A loop phenylalanine, the only one in the site, sat between a charged helix and a short strand of the target, ribosome-binding factor A from Actinomycetota. A 90-residue minibinder was mutated against this protein, and each variant was compared with the best design so far, termed the reference. All structures and outcomes were computed from models of the interface, not measured.

Target sequence: MSRGDRMRRINSILKEAIAEHVADLKDPRLGFVTITGVDANPDLRTARVFFSVLGSPEEKTSSLEALTAASSKIRTEIGQEIRMKYTPALTFVVDEAIERGAHIASILHEIEIADAAAREPDSD

Starting binder: QSEYSKKELEELRAFLLALYLAADEDEDDGEPIVYRGAFRNQFKSHHPRASEGSKKVLDDVKARVDEKFARGAKAVTFKELVQIVREALQ

This is the structural model for those sequences.
């Protein structure tokens, strides 16, 4: 197994575990947070955790504060669940590429989940 | 039922967008895939805040997705998730 394949697996495992613990947080400062990626250092001592927030810039800032405050707790919980040489310290970072509205709007346009024409609400 | 407002459809699209953003890349073909944990996390985030009609659809979607995992799926593709939502709206 190549080093790149190993790191992709580690990042995927960390992403799932981190997202699970973030979803369990009861902090009212959290908005609609999505964990979008994890970039662990190959020495496994540190990891950047990328996230996106649907909502206002204030919700983004408050979510970052809540996640940062919880980072040590989440690290401890992950260390109990995942067998790794080190449990990385977590730094939460807003995923700026995802926050651009045009990209999000393009993806939403491509998501056709129901024919809106089957139900036509009035212009409100 | 089959009558959903624009707001309800937008809530469901936001849920699917969140799943897309949480997805990993399939090793073989690069297709966006969603693991059980990622699905559960987005469900826990969106369901409590959703309007009544969206909650009913999300409950149905969860039941269908849980069935796939119970049958041994390790992940669900984003394409499958879109289709599951479409079927739940019927």
């Amino acid at each position: 197994m190549s080093r790149g394949d190993r790191m992709r697996r580690i990042n995927s495992i960390l992403k799932e575990a981190i997202a699970e613990h973030v979803a369990d947080l009861k902090d009212p400062r959290l908005g609609f947070v999505t964990i979008t990626g994890v970039d662990a250092n190959p020495d496994l001592r540190t990891a950047r955790v990328f996230f996106s927030v649907l909502g206002s810039p204030e919700e983004k800032t408050s979510s970052l504060e809540a996640l940062t405050a919880a980072s040590s707790k989440i690290r401890t919980e992950i260390g109990q669940e995942i067998r790794m040489k080190y449990t990385p310290a977590l730094t939460f970072v807003v995923d700026e590429a995802i926050e651009r509205g045009a990209h999000i709007a393009s993806i939403l346009h491509e998501i056709e989940i129901a024919d809106a024409a089957a139900r036509e609400p009035d212009s409100d | 039922q089959s009558e959903y407002s624009k707001k309800e459809l937008e809530e469901l699209r936001a849920f699917l967008l969140a799943l897309y953003l949480a997805a990993d890349e399939d090793e073989d073909d690069g297709e966006p895939i969603v693991y059980r944990g990622a699905f559960r996390n987005q469900f826990k985030s969106h369901h409590p805040r959703a309007s009544e009609g969206s909650k009913k659809v999300l409950d149905d979607v969860k039941a269908r997705v849980d069935e796939k995992f119970a049958r041994g799926a390790k992940a669900v593709t984003f394409k499958e998730l879109v289709q599951i939502v479409r079927e739940a709206l019927q």

The starting binder, which could not be placed reliably on the target, was the first reference.

## E3Q and L16F

Variant E3Q/L16F was predicted to behave as a compromised binder. The mutations removed a loop charge and enlarged a helix 1 side chain, but neither design had a dependable pose to explain the decline.

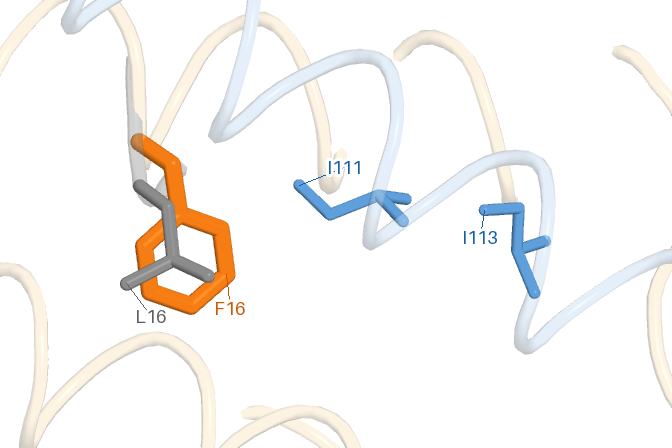
Binder L16F near target I111 and I113, with the old side chain gray, the new one orange and target residues blue. In every panel, a dashed line is a polar contact in that particular model; only those that persist from model to model count as bonds in the text.

## L21S and L89F

The L21S/L89F variant showed reduced predicted binding. Leucines gave way to a small polar residue in helix 1 and an aromatic one in helix 4. Placement remained uncertain, and their effects could not be separated.

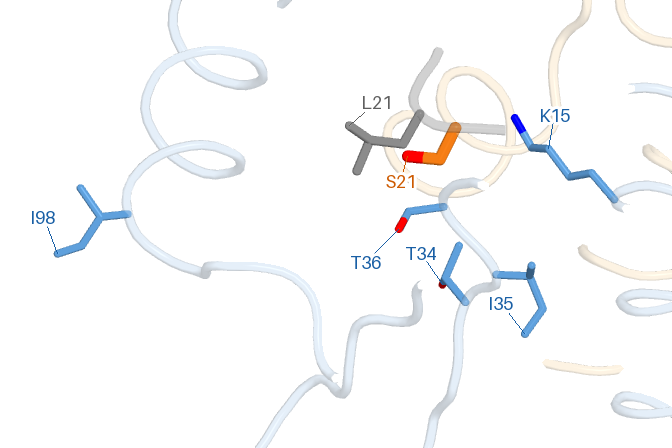
Binder L21S with target K15, T34, I35, T36 and I98.

## K44Y

In the K44Y variant, modelled recognition of the target was poorer. Binder helix 2 lost a positive charge, which may have mattered near acidic target residues, although no trustworthy contacts supported this.

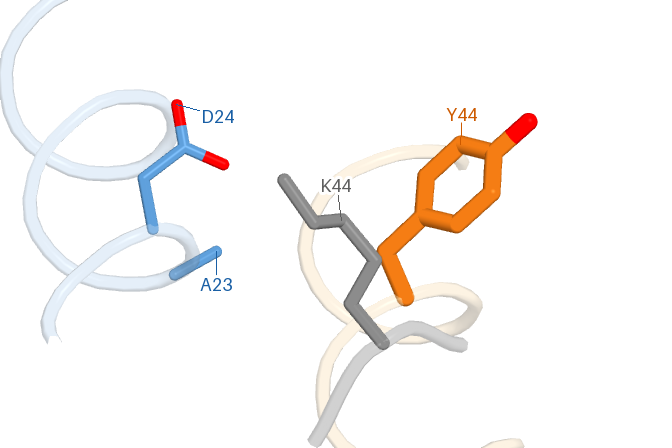
Binder K44Y with target A23 and D24.

## Y20P

Variant Y20P behaved as a weaker binder in the prediction. Proline lacks the amide hydrogen that helices rely on and may have distorted helix 1; the binding geometry stayed unresolved.

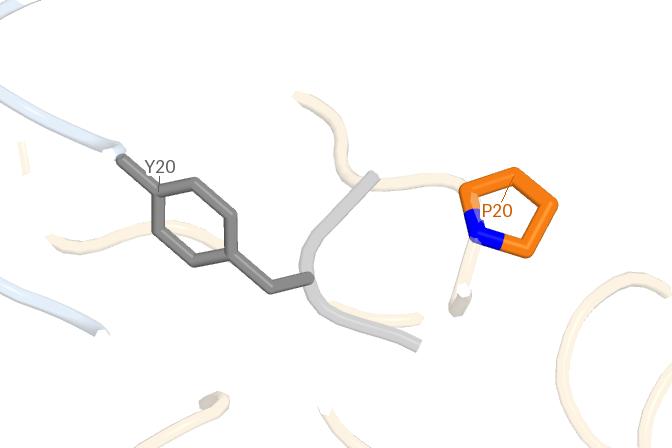
Y20P, with the old binder laid onto the new pose and no target residue close enough to draw.

## Y4F and E27W

The Y4F/E27W variant showed essentially unchanged computed binding. One binder loop lost a hydroxyl and another traded an acid for an indole, without settling the pose. Neither mutation was kept.

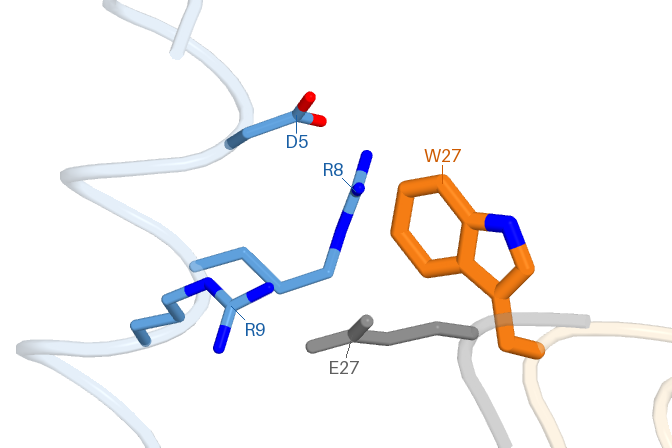
Binder E27W with target D5, R8 and R9.

## Y4D

In the Y4D variant, predicted recognition was about the same. The new loop aspartate made no persistent target contact, consistent with a tolerant position. The starting binder remained the reference.

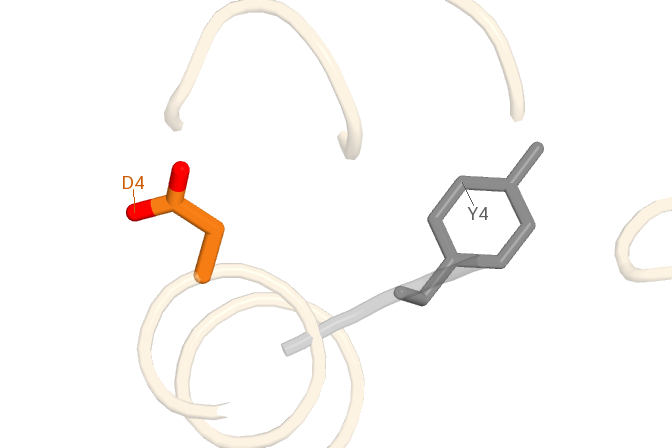
Y4D, with the old binder superimposed on the new pose and no target residue within drawing range.

## N41Q

Variant N41Q was predicted to behave as an improved binder and became the reference. The previously uncertain complex was now well defined, with Q41 of binder helix 2 resting against target A19. The extra methylene plausibly let the side chain reach the target helix while retaining its amide.

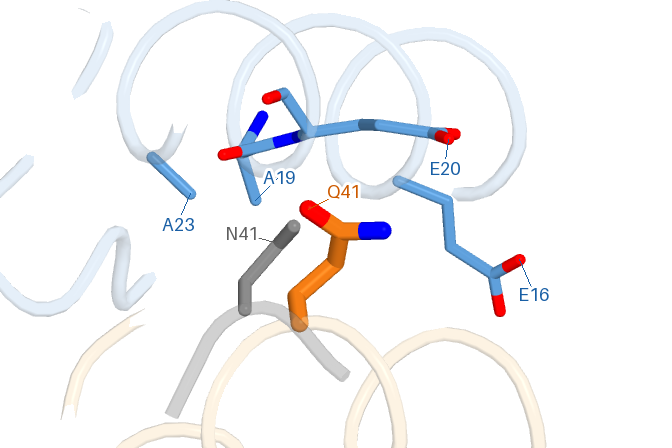
Binder N41Q with target E16, A19, E20 and A23.

## A22P and S45V

The A22P/S45V variant showed sharply reduced predicted binding. In the reference, binder A22 in helix 1 made a backbone hydrogen bond to target K15, and S45 in helix 2 grazed target F32 and V33. The variant lost its defined pose, perhaps because proline and branched valine both suit helices poorly.

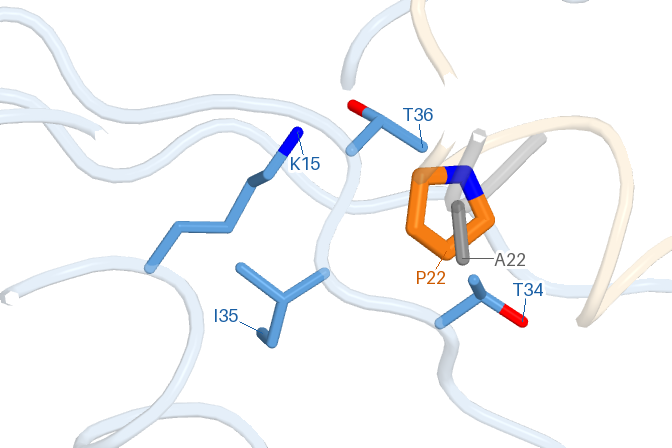
Binder A22P with target K15, T34, I35 and T36.

## D24Y and R49E

In the D24Y/R49E variant, modelled recognition was far poorer. Binder D24 in strand 1 had formed a salt bridge with target K15. Binder R49 in helix 2 had lain against target G31 and F32 and hydrogen-bonded to the G31 backbone. Tyrosine lacks the charge and glutamate the donor group, so either could explain why no reliable pose remained.

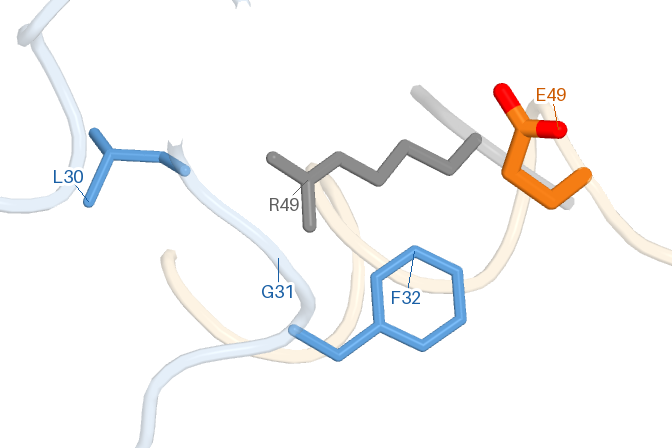
Binder R49E with target L30, G31 and F32.

## S45Y

Variant S45Y behaved as a severely compromised binder in the model. Binder S45 had only brushed target F32 and V33, yet replacing it alone left the pose indeterminate. There was probably too little room for a ring.

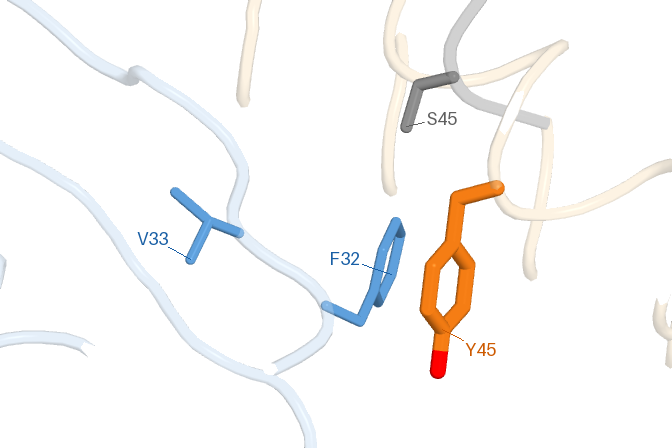
Binder S45Y with target F32 and V33.

## L21F

The L21F variant showed reduced computed binding. Binder L21 in helix 1 had packed against target I98, whereas the variant could not be placed with confidence. Together with the earlier serine-containing variant, this suggested that leucine's shape mattered as well as its hydrophobicity.

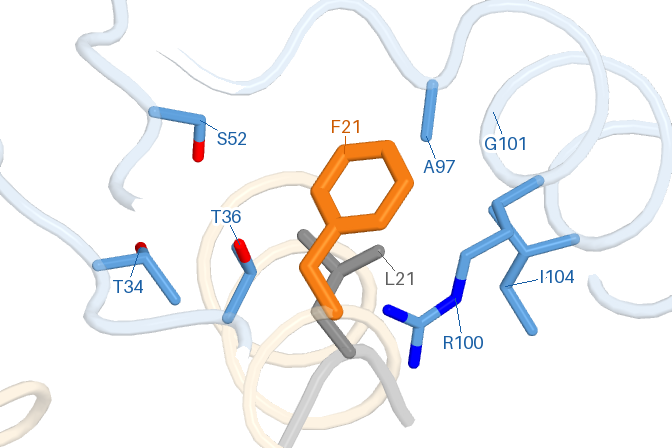
Binder L21F with target residues including T34, T36, S52 and I104.

## A22F

In the A22F variant, predicted recognition was much poorer. The pose that linked the binder A22 backbone to target K15 was no longer supported. Both variants at this position fared badly, suggesting a need for a small, helix-compatible residue.

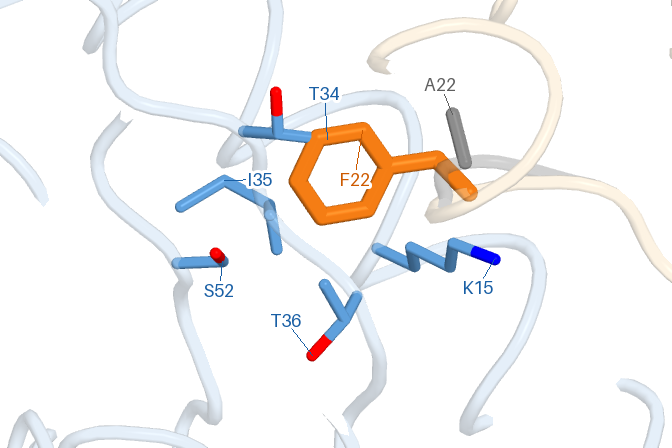
Binder A22F laid onto the earlier design's pose, with target K15, T34, I35, T36 and S52.

## R49W and R86L

Variant R49W/R86L was predicted to behave as a much weaker binder. Binder R49 had engaged target G31 and F32, while R86 in helix 4 had skimmed target A114. No clear pose survived. Losing R49 was the likelier cause, although it was never mutated alone.

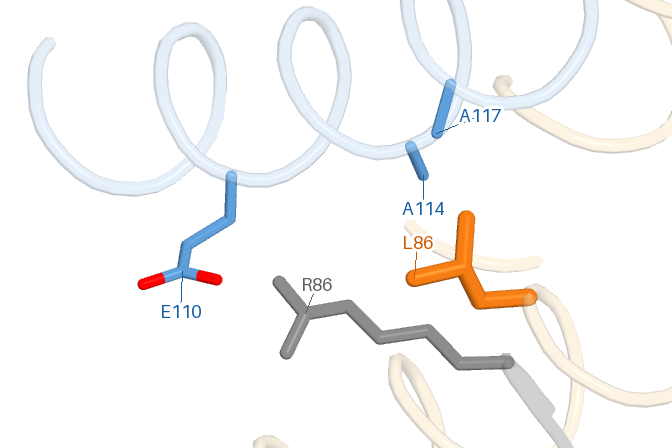
Binder R86L with target E110, A114 and A117.

## Y20R and L89M

The Y20R/L89M variant showed improved predicted binding, and both mutations were carried forward. In binder helix 1, R20 preserved tyrosine's packing against target I107 and added a salt bridge to target E110. Position 89 in helix 4 had no lasting contact before or after. Binder L21 and D24 also gained packing against target I107 and K15, respectively. Arginine's aliphatic stem and charged tip offered a plausible explanation, though its contribution was not isolated.

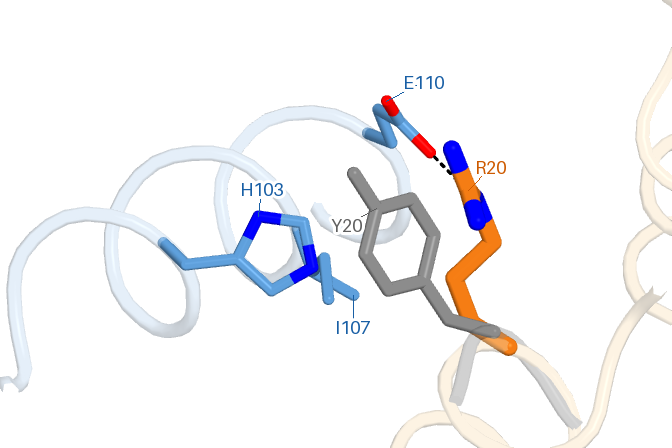
Binder Y20R with target H103, I107 and E110.

## S5K and K7R

In the S5K/K7R variant, computed recognition was poorer. Binder loop position 5 lost its faint contact with target E120, and position 7 in helix 1 stayed unengaged. Binder L17 shifted from target I104 to L54, while target K15 lost a backbone hydrogen bond with binder A23 and packing with binder D24. The penalty may therefore have been indirect.

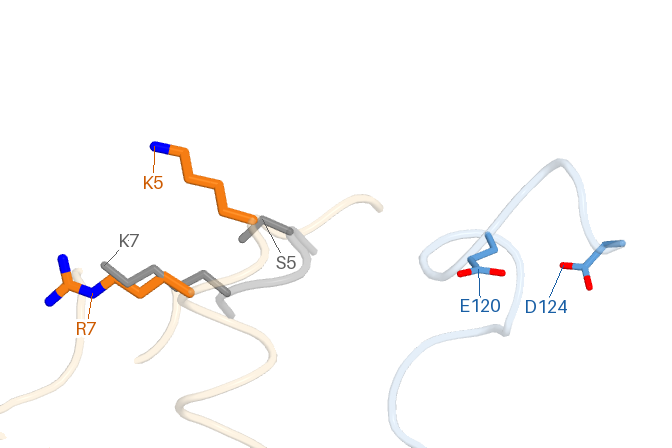
Binder S5K and K7R with target E120 and D124.

## A38S

Variant A38S behaved as an improved binder in the prediction and became the reference. This helix 2 position had lightly touched target E16 and A19, and now lightly touched K15 and A19. Binder Q42 gained a hydrogen bond to target T34, suggesting that serine subtly reseated the helix.

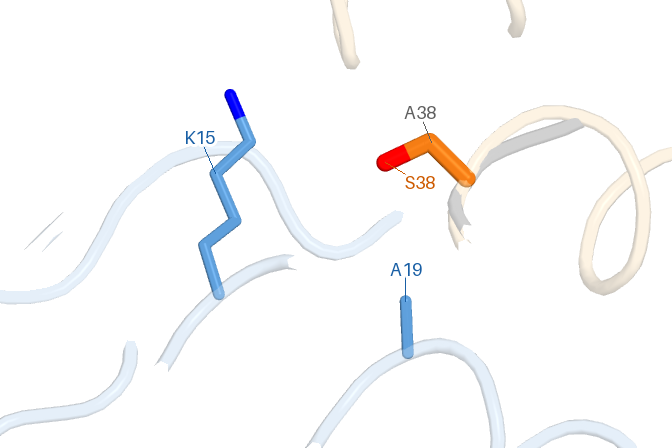
Binder A38S with target K15 and A19.

## Y35G and R86K

The Y35G/R86K variant showed improved modelled binding, and both mutations were retained. Glycine at binder loop position 35 gave up most of tyrosine's contact with target E16, but binder R36 and G37 gained backbone hydrogen bonds to that glutamate. Binder position 86 packed against target I113 both before and after. Removing the ring may have let target E16 cap the start of helix 2, outweighing its new proximity to the like-charged binder D24, although neither mutation was tested alone.

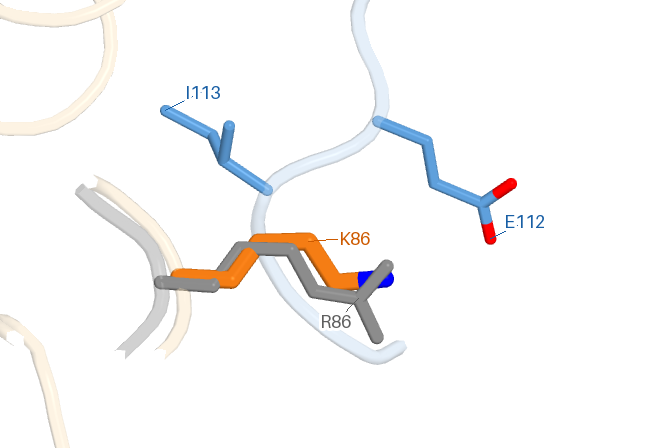
Binder R86K with target E112 and I113.

## Resulting design and target preferences

The best design combined Y20R, Y35G, A38S, N41Q, R86K and L89M. It had a confidently modelled interface and was predicted to bind far better than the starting binder.

Final binder: QSEYSKKELEELRAFLLALRLAADEDEDDGEPIVGRGSFRQQFKSHHPRASEGSKKVLDDVKARVDEKFARGAKAVTFKELVQIVKEAMQ

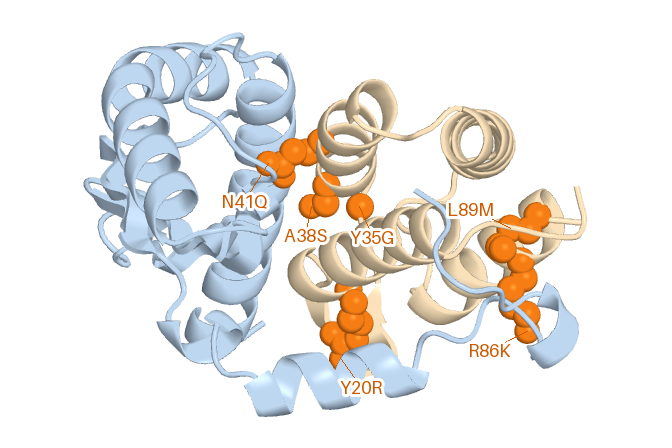
The final complex, with the target pale blue, the binder pale orange and side chains that differ from the start as orange spheres.

The predictions favored a largely polar binder helix 2. Its first turn, R36 to S38, offered backbone hydrogen bonds to target E16, supplemented by the serine side chain and preceded by glycine. Binder Q41 lay against target A19 and A23, both Q41 and Q42 bonded to the target V33 backbone, and Q42 also bonded to target T34. Basic residues at binder positions 40 and 44 paired with target E20 and D24, while binder H46 and R49 covered target F32.

Against target I98, I104, I107, I111 and I113, the models favored nonpolar surface, supplied by binder L16, L17, L21, F78 and M89 and the long side chains of R13, R20 and K86. Complementary charges completed the interface, with binder R20, D24 and E27 meeting target E110, K15 and R9, respectively.

The predictions disfavored aromatic replacements at binder positions 21, 22, 44 and 45, proline in helix 1 and, on the evidence of paired mutations only, loss of binder D24 or R49. They favored keeping positions 22 and 45 small.